An antibody Fv against a bacterial NIPSNAP domain-containing protein

The site on this bacterial NIPSNAP domain-containing protein spans helices and strands, and mixes arginines and glutamates with aromatic and aliphatic side chains. A binder has to cover the nonpolar patches without stranding a charge between them. All structures and effects on binding described here are computed predictions, not laboratory measurements.

Target: MSEEANVIQELRIYRFHPGQKKTFLKEFRKARLFMKKYGVTFVAAWENPDRDDEFIWMRSFADAKAREKAIEAYYGSPEWQKIVGRIRPTIRRREVRVMKELKVPARG

Starting Fv: VH: EVQLQQSGAELVKPGASVKISCKASGYYFINYDINWVKQSRGKSLEWIGYIDVLLGETNYNQRFKGKATLTVDKSSSTAYIQLNSLTSEDSAVYYCARQGWFDNVYLDYWGQGTSVTVSS VL: DIVMTQTTSSLSASLGDRVTISCRASQDIYNKLNWYQQKPDGTVKLLLYYSWLLKSGVPSRFSGSGSGTDYSLTISNLEPEDIATYYCQQGYDLPLTFGGGTKLEIK

Binder residues carry H: for the heavy chain or L: for the light chain, and target residues have no prefix. Numbering is sequential along each chain. Each design is compared with the parent, the best sequence so far.

Design 1. After H:D103L/L:K55N, the binder is predicted to bind far more loosely. In the parent, H:Asp103 in CDR-H3 lies against Glu95 and Val96 and hydrogen-bonds to the Val96 backbone, while L:Lys55 in CDR-L2 pairs with Glu68. Leucine has no polar group and asparagine no charge, so either loss could matter. No reliable pose emerges.

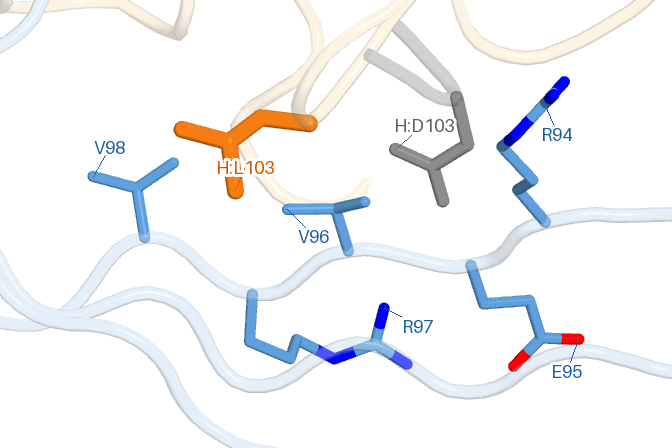
H:D103L overlaid on the parent's pose near Glu95 and Val96, with the old side chain gray, the new one orange and target residues blue. Each close-up shows one of several predicted models, with close polar atoms joined by dashes; a bond that most other predictions lack is treated as absent in the text.

Design 2. With H:Y28F/L:Y30D/L:K55R/L:Y92L, predicted affinity improves over the parent. L:Asp30 in CDR-L1 forms a salt bridge with Arg97, where tyrosine had no lasting contact, and L:Arg55 preserves the pairing with Glu68. H:Phe28 in CDR-H1 keeps Gly76 but trades Gln81 for Ser77, and L:Leu92 has no steady partner. The new charge pair is a plausible cause, though it is not isolated. All four mutations carry forward.

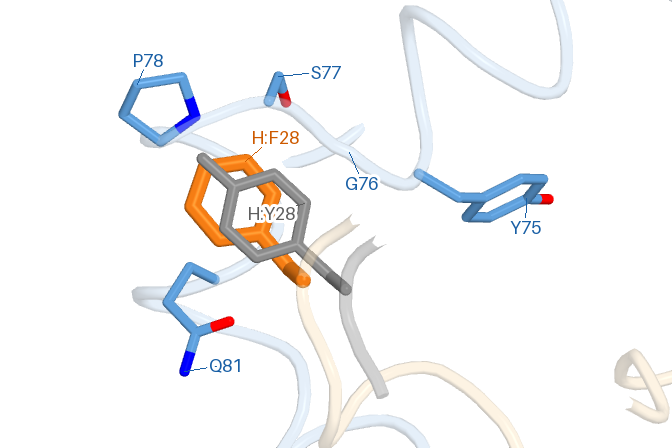
H:Y28F beside Gly76, Ser77 and Gln81.

Design 3. Placing H:F28M/L:L54P in the binder is expected to weaken binding sharply. Methionine rests on Gly76 and Gln81 much as the original tyrosine did, and L:Pro54, like leucine, only grazes Glu68. These contacts explain little, although proline may strain CDR-L2 right beside L:Arg55.

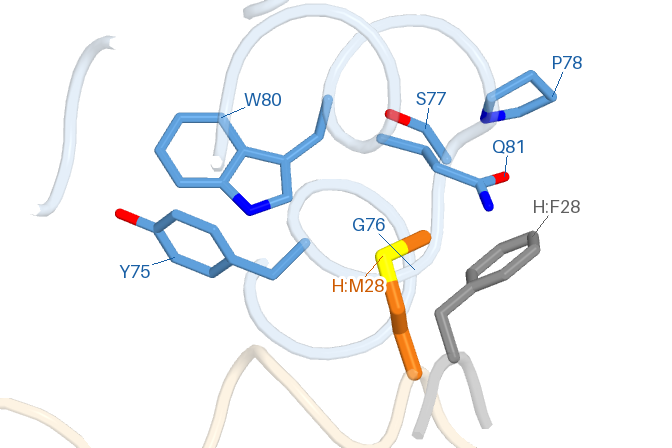
H:F28M near Gly76, Ser77 and Gln81.

Design 4. The model says H:F28W/L:Y49K greatly weakens the interface. The framework residue L:Tyr49 hydrogen-bonds to Arg67 and Glu68 in the parent, so lysine would bring a positive charge near an arginine. Tryptophan also needs more room at Gly76 and Ser77. The complex has no dependable pose to tell these possibilities apart.

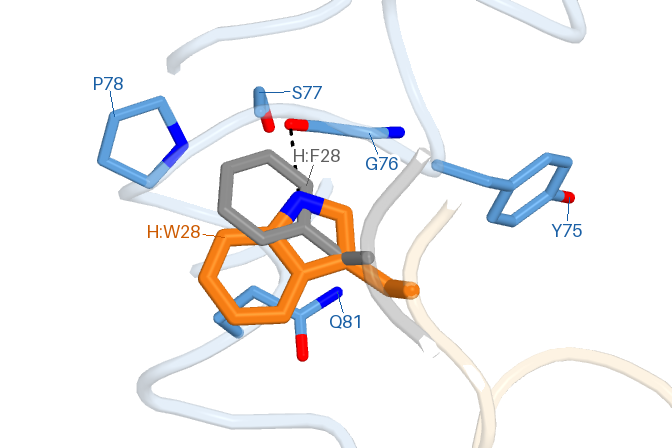
H:F28W near Gly76 and Ser77.

Design 5. When H:N31D/H:D103G goes into the binder, predicted affinity falls steeply. H:Asn31 in CDR-H1 hydrogen-bonds to the Tyr75 backbone, and aspartate lacks its donor group. Glycine removes the side chain that lies along Glu95 and Val96, and probably loosens CDR-H3. The binder's placement becomes uncertain.

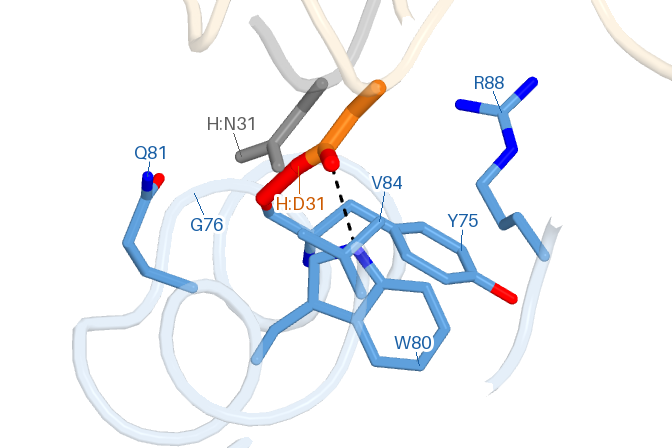
H:N31D near Tyr75, Trp80 and Arg88.

Design 6. After H:I30N/H:N31L, the binder is expected to hold much less tightly. H:Ile30 only brushes Val84 in the parent, so the likelier cost is leucine's inability to replace the hydrogen bond from H:Asn31 to Tyr75. With no trustworthy pose, this remains an inference.

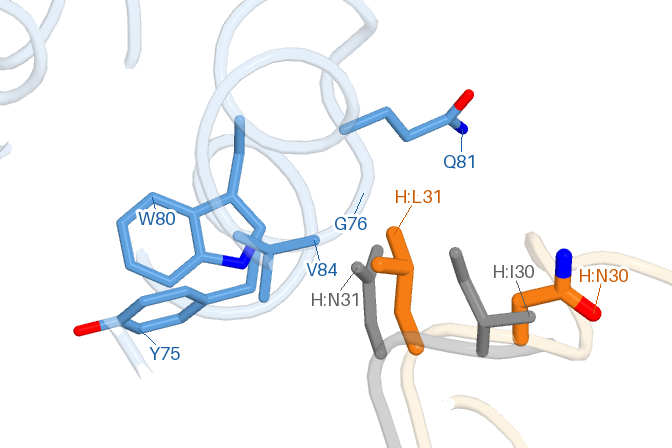
H:I30N/H:N31L near Tyr75, Trp80 and Val84.

Design 7. With H:G56V/H:G100L, computed affinity improves greatly over the parent. Neither glycine had a steady contact. H:Leu100 in CDR-H3 now packs against Tyr75, and the H:Asn31 backbone gains a hydrogen bond to Arg88, while H:Val56 in CDR-H2 stays off the target. Covering the aromatic ring probably helps, and replacing glycines may also stiffen both loops. This becomes the parent.

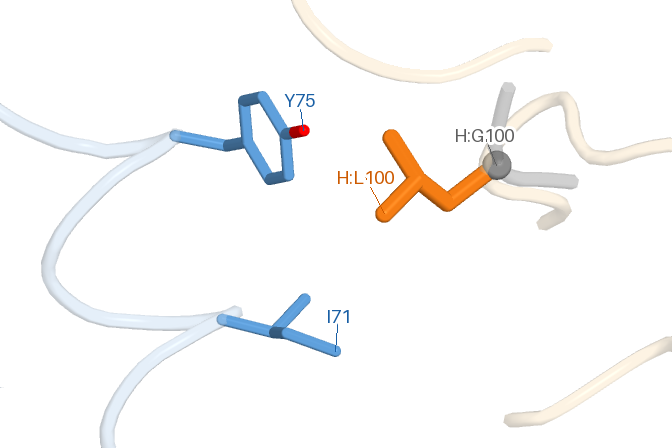
H:G100L beside Ile71 and Tyr75.

Design 8. Introducing H:L100V/H:Y106W is predicted to weaken binding substantially. Valine, one carbon shorter than leucine, no longer reaches Tyr75, and H:Trp106 offers only a glancing contact with Arg67. H:Phe28 also leaves Gly76 and Ser77. The result suggests that reach matters at H:100, as well as hydrophobicity.

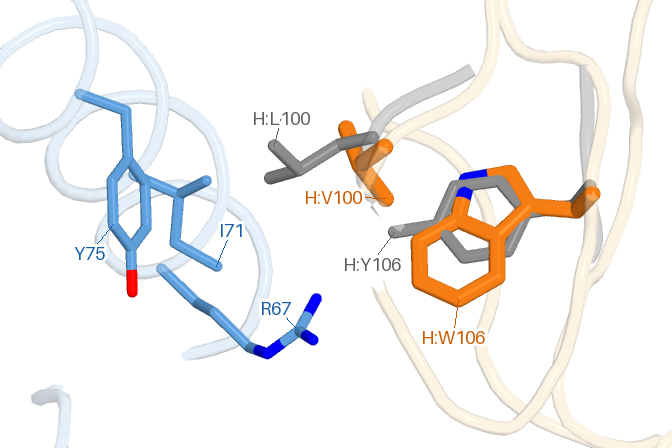
H:L100V/H:Y106W with Arg67, Ile71 and Tyr75.

Design 9. According to the model, H:N31F/H:D103W leaves the interface far weaker. H:Phe31 packs on Tyr75, Trp80 and Val84 but gives up hydrogen bonds to Tyr75, Trp80 and Arg88. H:Trp103 covers Val96 and Val98 without the bond to the Val96 backbone, and H:Leu100 loses Tyr75. Added nonpolar bulk apparently cannot repay these losses.

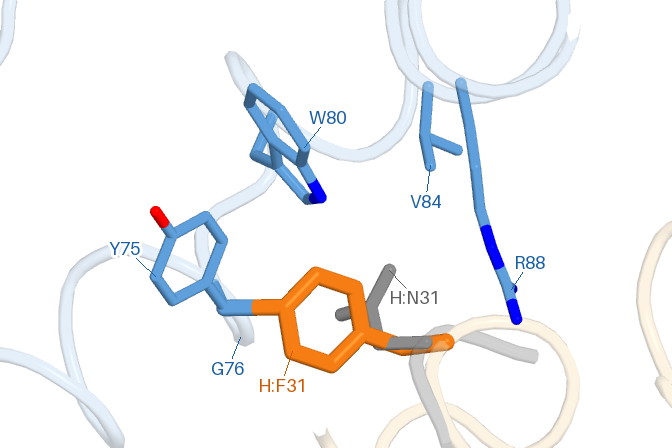
H:N31F among Tyr75, Trp80, Val84 and Arg88.

Design 10. When H:N104D/H:V105P enters CDR-H3, predicted affinity rises. Neither position had a steady contact, and now H:Asp104 merely skims Val96, so the effect is probably indirect, with proline shaping the loop. H:Trp101 gains Ile91 and a backbone hydrogen bond to Arg94, while H:Phe28 moves toward Val84. In this pose H:Asp103 forms salt bridges with Arg12 and Arg67, and H:Phe102 sits among Tyr14, Tyr75, Trp80, Arg88 and Ile91. Both mutations are kept.

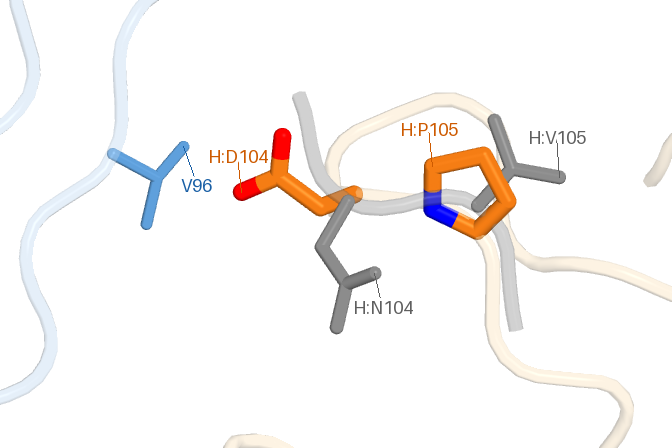
H:N104D/H:V105P near Val96.

Design 11. After H:Y32H/H:D103T, the binder is predicted to bind more loosely. H:Thr103 retains the backbone hydrogen bond to Arg94 and packs on Ile71, but both salt bridges vanish. H:His32 loses only a marginal contact with Glu72, which makes the missing carboxylate the likelier cause.

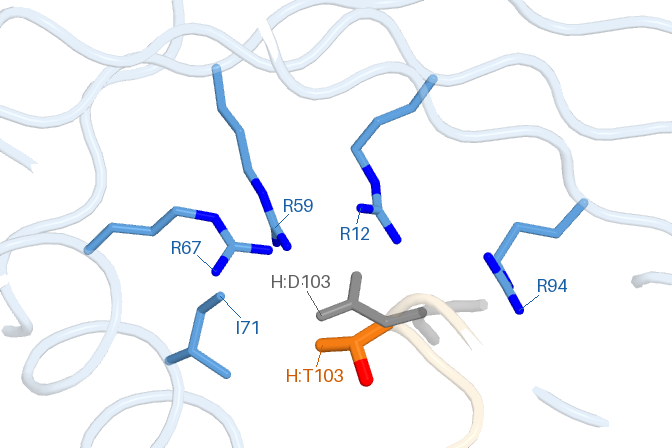
H:D103T with Arg12, Arg67, Ile71 and Arg94.

Design 12. With H:R98Y/L:Y50F, predicted affinity drops far below the parent's. H:Arg98, at the base of CDR-H3, pairs with Glu72, whereas tyrosine finds no steady partner. L:Phe50 packs on Val98 just as tyrosine did. The lost salt bridge is the main suspect, though H:Phe28 also shifts and H:Phe102 leaves Tyr14.

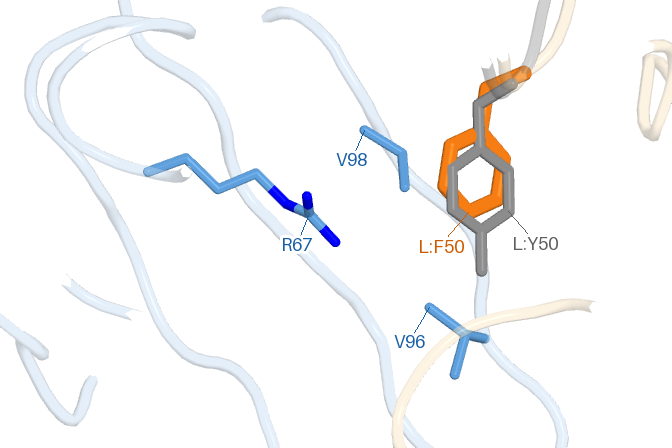
L:Y50F near Arg67, Val96 and Val98.

Design 13. Placing H:F28W/H:D103S in the binder is expected to weaken binding severely. H:Trp28 keeps Gln81 and Val84 but misses Trp80, which phenylalanine reached. H:Ser103 preserves the backbone bond to Arg94, yet its neutral hydroxyl cannot balance Arg12 and Arg67. Both changes may contribute.

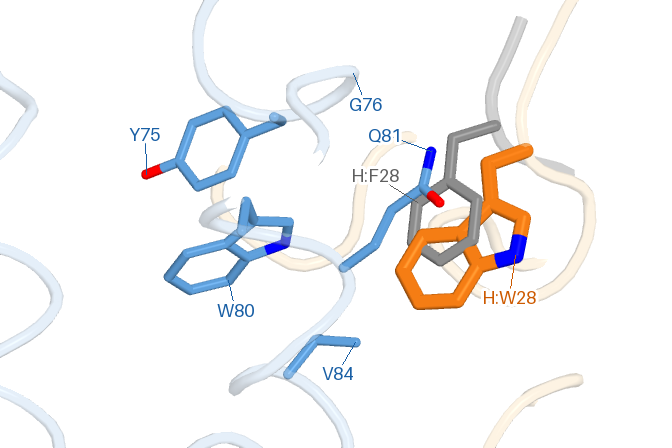
H:F28W near Trp80, Gln81 and Val84.

Design 14. The model says H:F28N/H:N31D/H:D104N/L:W52F markedly weakens the interface. H:Asn28 exchanges packing on Trp80, Gln81 and Val84 for a hydrogen bond to the Tyr75 backbone. H:Asp31 still bonds to Trp80, and H:Asn104 gains a bond to the Val96 backbone. In CDR-L2, L:Phe52 keeps Lys100 but loses Ile8 and Val98, and elsewhere H:Asp103 parts from Arg12. The new hydrogen bonds seem a poor exchange for that packing and charge pairing.

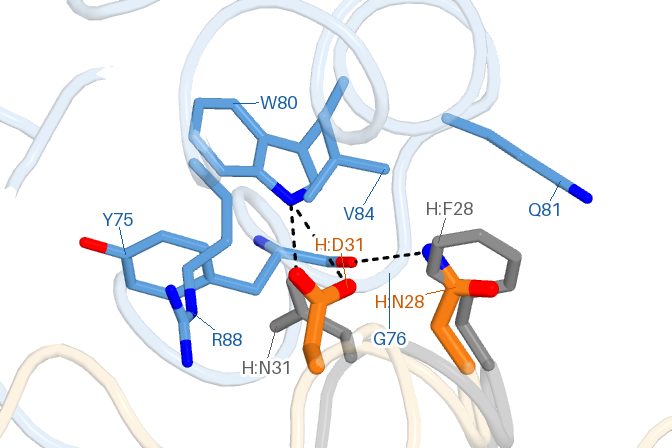
H:F28N/H:N31D near Tyr75, Trp80, Gln81 and Val84.

Design 15. When H:F102G/H:D103G goes into the binder, computed affinity falls. H:Gly102 keeps the backbone hydrogen bond to Arg12 but vacates the largely aromatic pocket, and H:Gly103 forfeits both salt bridges. H:Trp101 picks up Trp80, perhaps compensating in part. The contacts do not show why this costs less than some gentler substitutions.

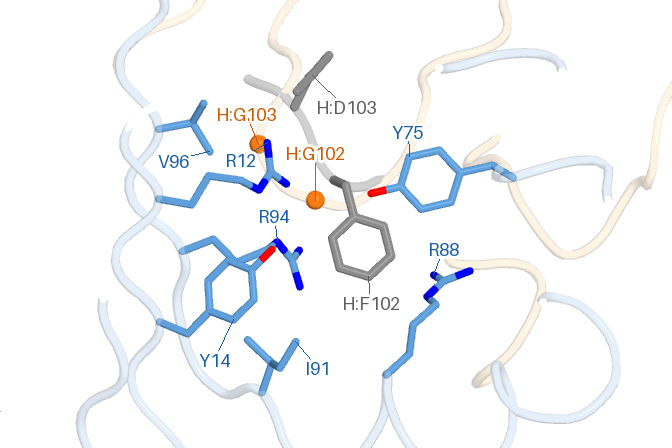
H:F102G/H:D103G with Arg12, Tyr14, Tyr75, Arg67's neighbouring strand residues Arg94 and Val96, and Ile91.

Design 16. After H:Y106E/L:W52N, the binder is expected to bind less tightly. L:Trp52 lies across Ile8, Val98 and Lys100, while the small, polar asparagine engages none of them. H:Glu106 loses only a faint contact with Arg67. New salt bridges, H:Asp103 to Arg59 and H:Asp104 to Arg94, apparently do not make up for the uncovered strand surface.

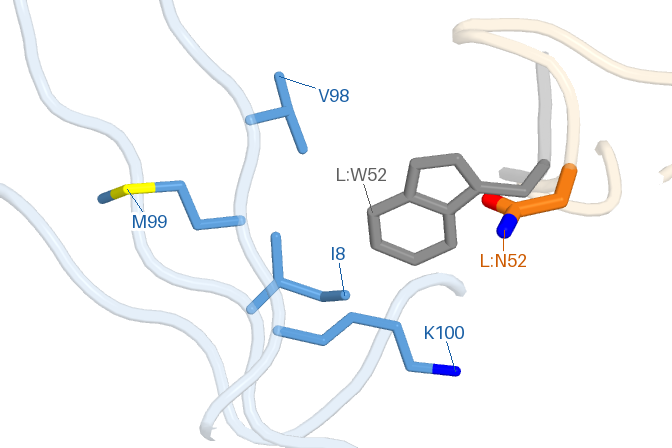
L:W52N near Ile8, Val98 and Lys100.

Design 17. With H:W101F/L:K32Y, predicted affinity is much diminished. H:Phe101 keeps Arg88, Ile91 and the backbone bond to Arg94, but no longer packs against Arg94, and H:Phe102 loses Tyr14. L:Tyr32 adds a hydrogen bond to the Val96 backbone, where lysine hardly touched. The smaller ring may seat CDR-H3 less well, but with several contacts gained, the size of the drop is unexplained.

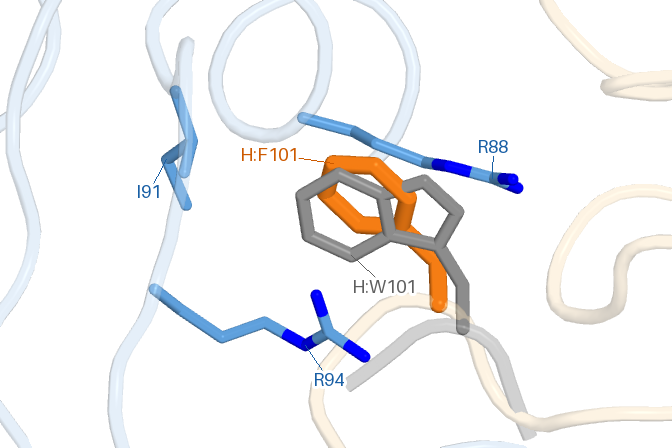
H:W101F beside Arg88, Ile91 and Arg94.

Design 18. Introducing H:L100T/H:D103H is predicted to weaken binding considerably. Threonine, like valine, fails to reach Tyr75. H:His103 rests on Val98, without the salt bridges or the bond to Arg94. H:Trp101 also loses Ile91 and H:Phe102 loses Tyr14 and Trp80, suggesting that the whole loop tip is displaced.

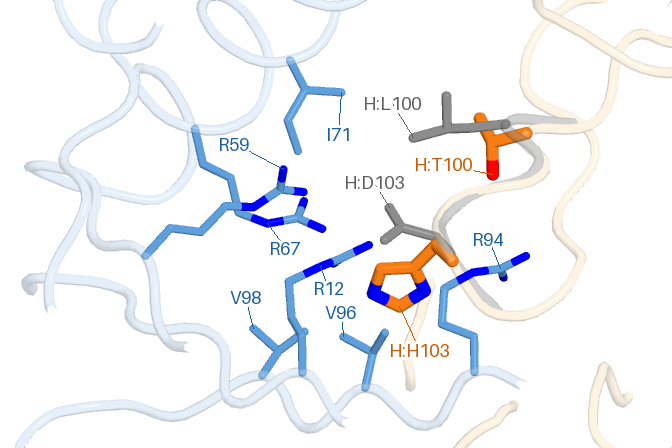
H:L100T/H:D103H with Arg12, Arg67, Arg94 and Val98.

The best sequence overall is design 10, which has a confidently modelled interface and is predicted to bind far better than the starting Fv. It carries H:Y28F/H:G56V/H:G100L/H:N104D/H:V105P and L:Y30D/L:K55R/L:Y92L.

Final Fv: VH: EVQLQQSGAELVKPGASVKISCKASGYFFINYDINWVKQSRGKSLEWIGYIDVLLVETNYNQRFKGKATLTVDKSSSTAYIQLNSLTSEDSAVYYCARQLWFDDPYLDYWGQGTSVTVSS VL: DIVMTQTTSSLSASLGDRVTISCRASQDIDNKLNWYQQKPDGTVKLLLYYSWLLRSGVPSRFSGSGSGTDYSLTISNLEPEDIATYYCQQGLDLPLTFGGGTKLEIK

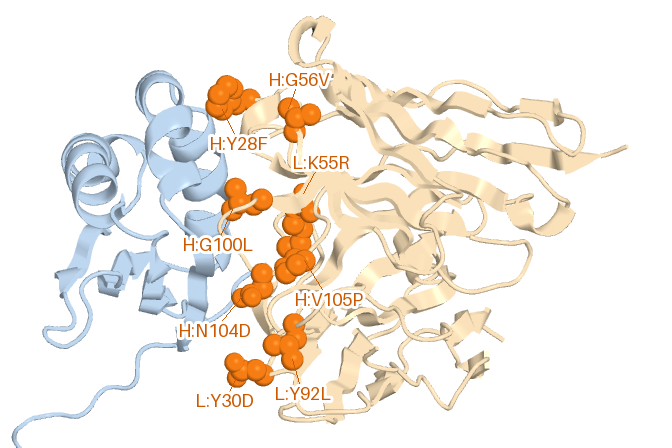
The whole final complex, with the target pale blue, the binder pale orange and side chains that differ from the start as orange spheres.

Every design changes several residues, so preferences at single positions are inferred. The predictions favor an interface centered on CDR-H3: leucine at H:100 to reach Tyr75, tryptophan at H:101 against Arg88, Ile91 and Arg94, and phenylalanine at H:102 among Tyr14, Tyr75 and Trp80. Aspartate at H:103 answers Arg12 and Arg67, and the loop does best with H:Asp104 and H:Pro105 following it.

Around this core, they favor complementary charges: H:Arg98 for Glu72, L:Arg55 for Glu68, H:Asp52 for Arg88 and L:Asp30 for Arg97. H:Phe28 and the hydrogen-bonding H:Asn31 suit the helical surface around Trp80, while the broad ring of L:Trp52 covers Ile8, Val98 and Lys100.

They disfavor removing the charge at H:98 or H:103, shortening H:100, shrinking the aromatics at H:101, H:102 or L:52, and replacing H:Asn31 with a nonpolar or acidic residue. Extra contacts elsewhere do not offset those losses in any of these models.